The target is the carbon-phosphorus lyase subunit PhnH from Mycolicibacterium.

Target sequence: MTWDLVHDSRSTFLACMHALCSPGTPFELPQTPHMTDRPELDRAAAVLLALLDRGLGLAIHGGDAAAQVAAAACTATGADSTDLGAADWVLVDGPPAPAIVHARRGTPTNPESSATLVIASTGPTRPVRLAGPGLREPVTHRIPLDELAQQALVVANQNPPMGLDIFIVTPDCLIGLPRSVTLQAVA

Starting minibinder: MDIKEEIAEFIEKMEESDSPEARIAAKMAKTIFDKYLRNDGSEEYAKLLLEAVKEFFEEIEEIKKK

Predicted complex (target, then binder):
Amino acid sequence: MTWDLVHDSRSTFLACMHALCSPGTPFELPQTPHMTDRPELDRAAAVLLALLDRGLGLAIHGGDAAAQVAAAACTATGADSTDLGAADWVLVDGPPAPAIVHARRGTPTNPESSATLVIASTGPTRPVRLAGPGLREPVTHRIPLDELAQQALVVANQNPPMGLDIFIVTPDCLIGLPRSVTLQAVA
Amino acid sequence: MDIKEEIAEFIEKMEESDSPEARIAAKMAKTIFDKYLRNDGSEEYAKLLLEAVKEFFEEIEEIKKK
């Protein structure tokens, strides 16, 4: 067994926190479980294993590989499988716009009840201009998020404090997009 | 003060913040803390967790200064 519940959960938690504090900056996640032949799904699994627990719901948007990772994560953490609109966490494998549109965004008095999405991506990166109160100045990062998904995310986050927090995992890295960040495609 | 109490106080402080980032981080930290209490309980893990939540709160405060 290569996944250490204590130390790997701690290091994964730290990486996720840094990714939210430096939106768009790629971070390494040095330890992942070896669940699949797809390193981006193994990286998604690491996030889920660290941050799911009993009482939390997990949904998927994707095919059989995503379903297998989600089932293993629920078994290991005690989390429940739920519908997309009721989930605390959503694993996305494939184009993410439908999941972004349907995911739970919290309420004005309880914005933390929103979903967090973990998007596994091998897709092409695009330059995206990021801005927000947590950024010293607007910054452009290359992000593997298609234009439809970017538009869906802008809509999802237009009513603060409600919104969605996103982690994108690739074969190489982890990227965070907290709800407070605005996105603008660069032509 | 007991180290477990220190962790709980920092998480509560983050939960009460008007920063969305702090509130989301508090939710994640609480999950990690609850797992710690059930599975390990070791003082070594508690020290590491406390260091992590303090570091994160300081980063959030830096963001708010902008």

Binding has not been measured; every structure and outcome here is a computed prediction.

Which way does affinity for the target move with the binder edit R38->D?

Prediction: Upward. On the binder's second helix, R38 forms a salt bridge with target D53 but also lies against the positive target R54. D38 makes no lasting contact, so relief of that repulsion may outweigh the lost bridge. This design becomes the baseline, the best so far, on which further edits are made.

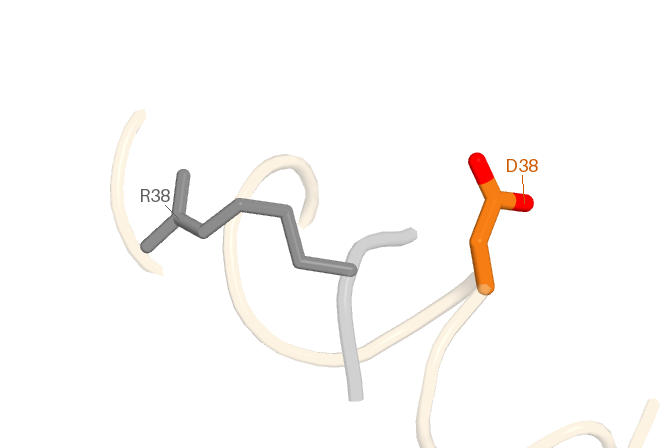
R38->D, with the old binder overlaid on the new pose, the old side chain gray and the new orange; target residues, blue in close-ups, are too distant to appear. Each close-up shows one of several predicted models, with close polar atoms joined by dashes; a bond that most other predictions lack is treated as absent in the text.

If K27->S, I32->E and D34->E go into the second helix, is the complex more or less stable?

Prediction: Less stable. S27 loses the lysine's hydrogen bonds to the backbone of target E112 and S114. E32 gives up target S9 and sets a charge against the hydrophobic target F13, while E34 approaches the similarly charged target D53. Any of these could hurt, and none is kept.

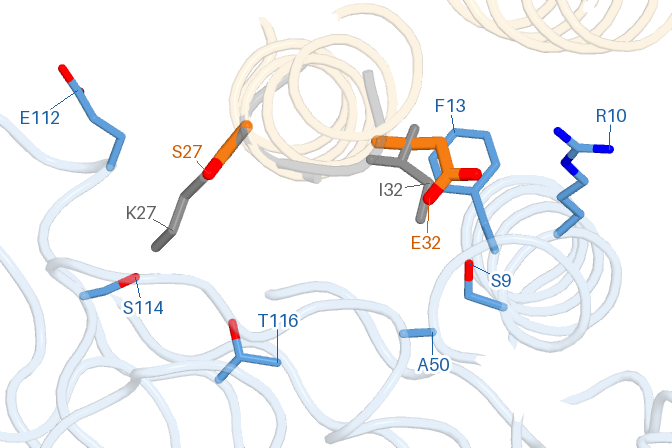
I32->E and K27->S, with target S9, F13, E112 and S114.

Relative to the baseline, does K27->E alone make a tighter or a looser binder?

Prediction: Much looser. The bonds to target E112 and S114 disappear, and the binder shifts position. Lysine can donate hydrogen bonds to backbone carbonyls and glutamate cannot, which probably explains the loss. K27 stays.

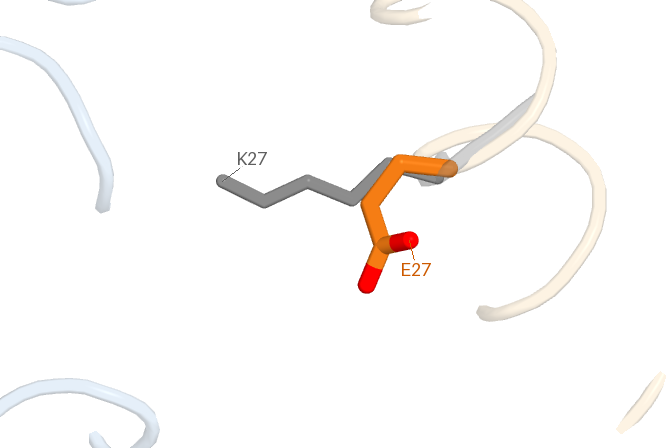
K27->E, with the old binder overlaid on the new pose and no target residue near enough to draw.

Following K35->L, E59->I and K66->E, how does the binder compare with the baseline?

Prediction: It binds far worse. In the baseline, binder K35 hydrogen-bonds to the backbone of target L49, A50 and L52, E59 rests on target C21, and K66 grazes target R136. The edited binder cannot be placed reliably, so its contacts are unknown. Leucine's side chain cannot make the lysine's bonds, but the blame may be shared, and all three edits are dropped.

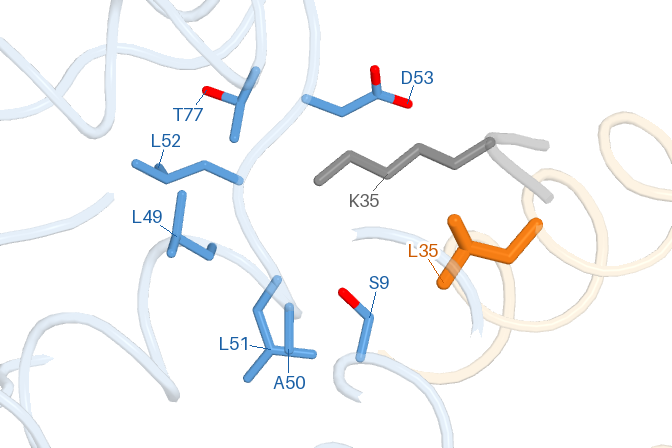
K35->L, with target L49, A50, L52 and D53.

In which direction does F56->V, on the third helix, take the affinity?

Prediction: Sharply upward. F56 lies against target M17 and C21, whereas V56 meets target F13 and M17. On the second helix, binder R23 gains a hydrogen bond to the backbone of target T109, and both R23 and I24 settle against target E112. The smaller hydrophobic side chain may let the whole binder seat better. V56 joins D38 in the baseline.

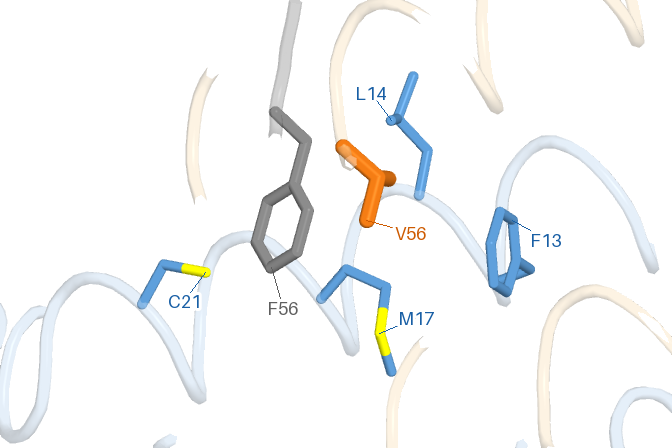
F56->V, with target F13, L14, M17 and C21.

With R23->K in the binder, is the complex more or less stable?

Prediction: About equally stable. K23 still touches target E112 but lacks the arginine's salt bridge to it and the hydrogen bond to target T109. Those bonds apparently add little on balance. The baseline keeps R23.

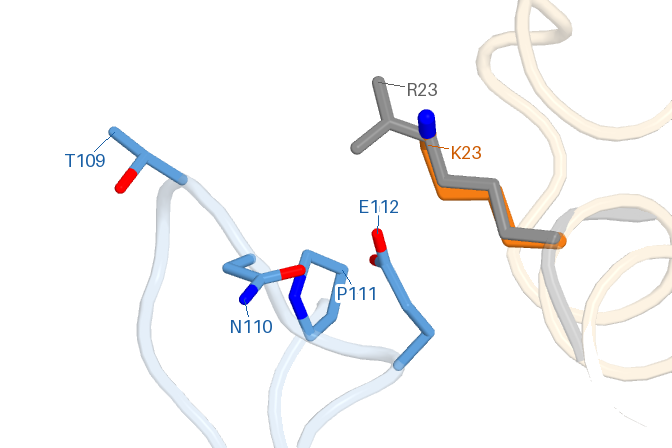
R23->K, with target T109, N110, P111 and E112.

Is a design with D34->H, E59->D and I60->L tighter or looser than the baseline?

Prediction: Neither; affinity roughly matches. Binder position 34 only brushes target D53 either way. The shorter D59 loses a hydrogen bond to target H18, and both D59 and L60 draw back from target C21. These contacts may matter little, or the edits may offset one another. None is carried forward.

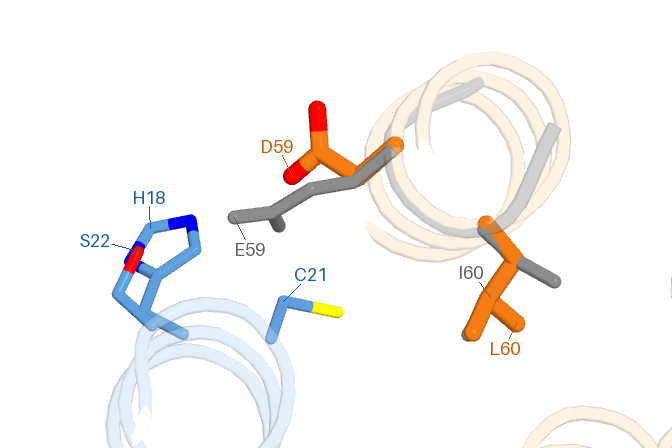
E59->D and I60->L, with target H18, C21 and S22.

After A52->M, how does binding compare with the baseline?

Prediction: It is far worse. A52, on the third helix, sits against target R10 and L14. Methionine keeps both and also reaches target F13, so the contacts alone do not explain the drop. Perhaps the space is too tight for a long side chain. The edit is discarded.

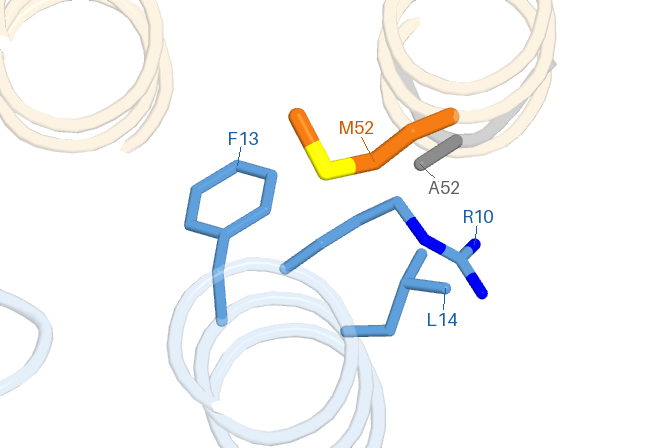
A52->M, with target R10, F13 and L14.

Where does affinity go with I24->L, V56->I and E59->K?

Prediction: Steeply downward. Binder position 24 trades target E112 for L20, position 56 trades target F13 for L14, and K59 touches target H18 without the former hydrogen bond. Even conservative hydrophobic swaps may disturb a close fit, though their effect cannot be separated from the charge reversal. The baseline stands.

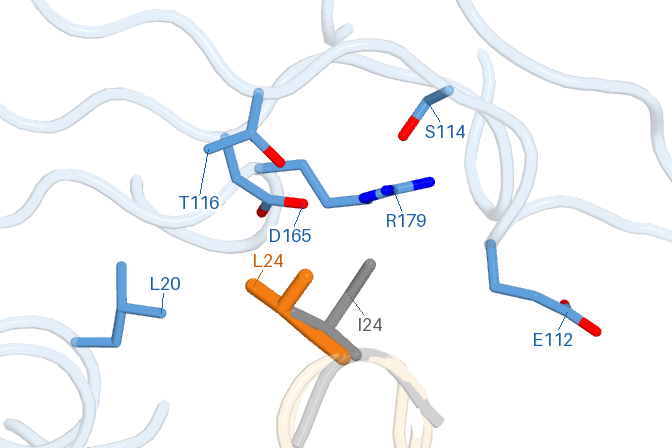
I24->L, with target L20, E112 and D165.

Does K27->H leave the complex more or less stable?

Prediction: Far less stable. Histidine finds no steady partner, probably being too short to reach the backbone of target E112 and S114. Nearby, binder R23 and I24 also lose their hold on target E112. Lysine is retained.

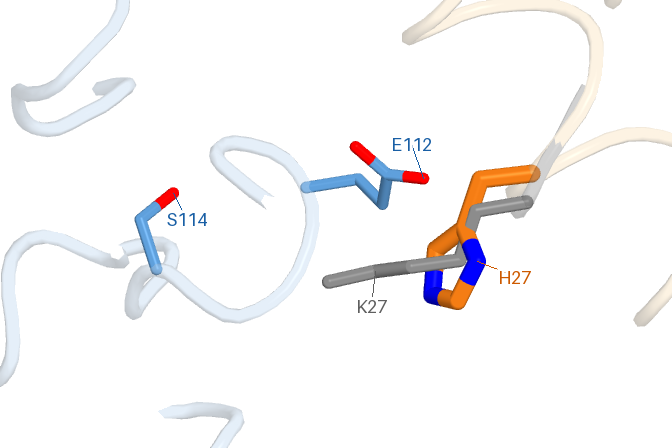
K27->H, with target E112 and S114.

Against the baseline, is the E55->H design tighter or looser?

Prediction: Looser. From the third helix, E55 lies against target L14 and H18 and hydrogen-bonds to the latter. H55 merely touches target H18, suggesting that glutamate's reach and hydrogen-bond acceptors suit this spot. E55 remains.

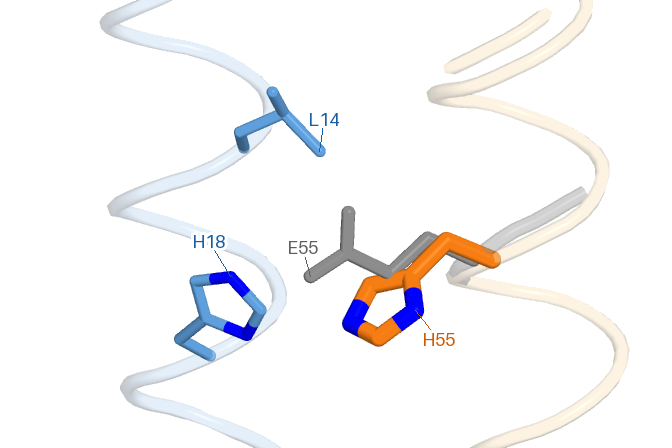
E55->H, with target L14 and H18.

Following K27->Y, how does the binder fare beside the baseline?

Prediction: It binds far worse. Tyrosine finds target L56 but abandons the backbone of target E112 and S114. A hydrophobic contact seems a poor substitute for the bonds made by lysine's charged tip, and the edit is set aside.

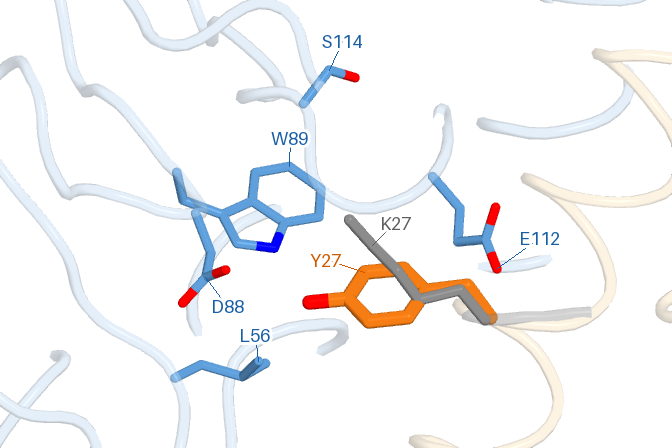
K27->Y, with target L56, E112 and S114.

Which way do E21->V, T31->V and A52->T move the affinity?

Prediction: Upward. V21 gives up a hydrogen bond to target S180, while V31 keeps target L51 and adds D53. T52 keeps the alanine's contacts, reaches target F13 and hydrogen-bonds to target R10. Binder K27 also gains a salt bridge with target D88. Compact threonine may fit where methionine does not, but no single edit can take the credit. All three enter the baseline.

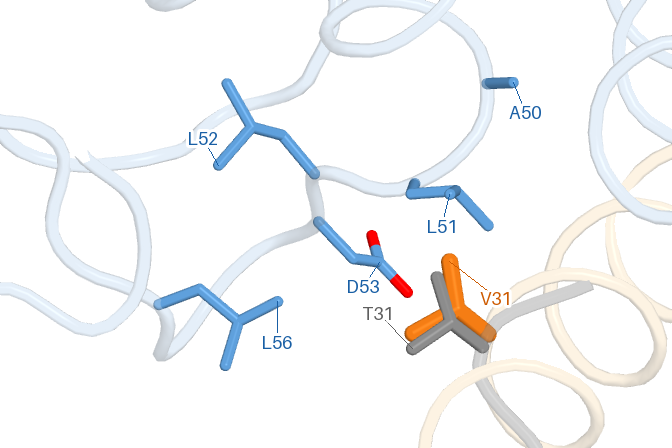
T31->V, with target A50, L51, L52, D53 and L56.

If Y45->D goes into the third helix, is the complex more or less stable?

Prediction: More stable. Y45 leans on target H7, whereas D45 touches target V6. Binder Y36 now reaches target V6 too, and binder A25 meets target M17. Since the aspartate forms no salt bridge, the gain may come from removing a bulky ring. The baseline takes on D45.

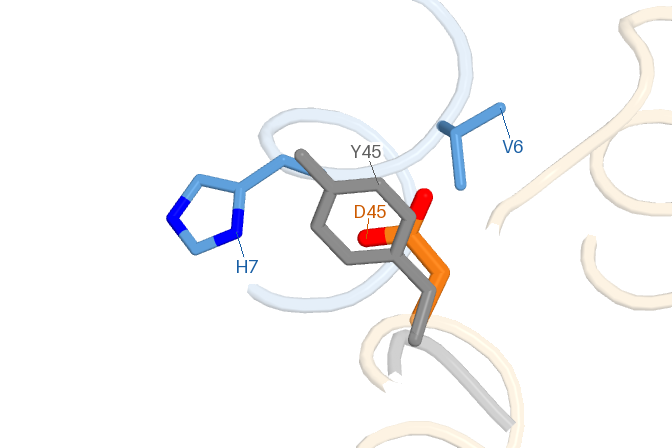
Y45->D, with target V6 and H7.

Do A29->L, L49->F and T52->S make a tighter or a looser binder than the baseline?

Prediction: Much looser. Binder L29 stays on target F13, and binder F49 spreads from target R10 onto F13 and L14. S52 keeps only target L14, losing the hydrogen bond to R10. Crowding around target F13, the lost bond, or both could be responsible. The baseline is unchanged.

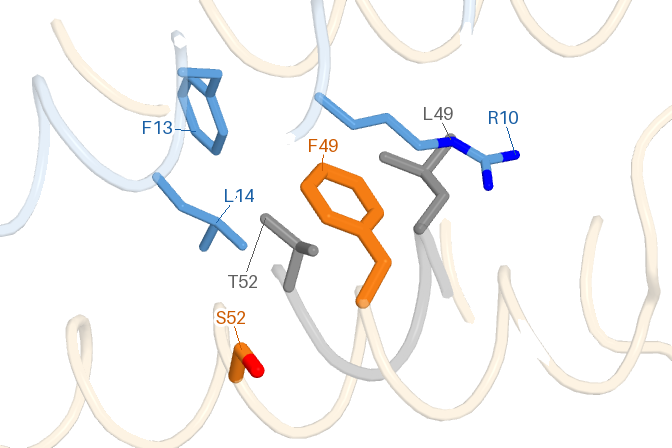
T52->S and L49->F, with target R10, F13 and L14.

With I24->V, K35->Q and E59->D, how does the binder compare with the baseline?

Prediction: It binds far worse. V24 still touches target E112, but Q35 bonds only to the backbone of target A50, losing L49 and L52, and D59 lets go of target H18. Because E59->D appears in an earlier design with little net effect, suspicion falls more on the other two edits, though neither is isolated. None is adopted.

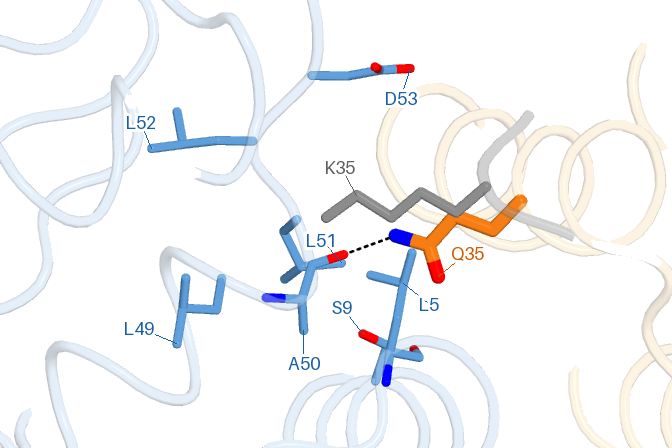
K35->Q, with target L49, A50, L51 and L52.

The best design overall carries E21->V, T31->V, R38->D, Y45->D, A52->T and F56->V, and is predicted to bind far better than the start, with a confidently modelled interface.

Final sequence: MDIKEEIAEFIEKMEESDSPVARIAAKMAKVIFDKYLDNDGSEEDAKLLLETVKEVFEEIEEIKKK

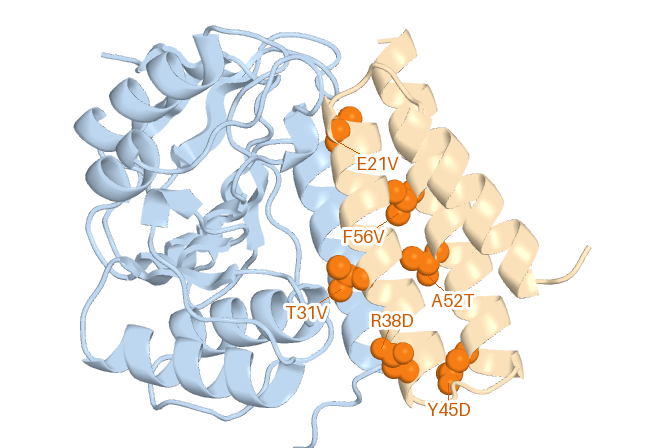
The final complex, with the target pale blue, the binder pale orange and side chains that differ from the start as orange spheres.

What, then, does this target want from a binder? The predictions favor a hydrophobic centre, with binder A25, M28, A29, V31, I32 and V56 covering target F13, M17 and L51. Compact side chains do well on the third helix: valine at binder position 56 and, as part of a combined edit, threonine at 52.

Around that centre, they favor long polar side chains. Binder K27 reaches target D88 and the backbone of E112, binder K35 bonds to the backbone of target L49, A50 and L52, and binder E55 bonds to target H18. Single edits support K27 and E55, while the case for K35 rests on combined ones. Aspartate is preferred to the starting residue at binder positions 45 and 38, the latter ultimately pairing with target R54.

The predictions argue against replacing K27, K35 or E55, putting bulk at binder positions 52 and 56, or setting arginine beside target R54.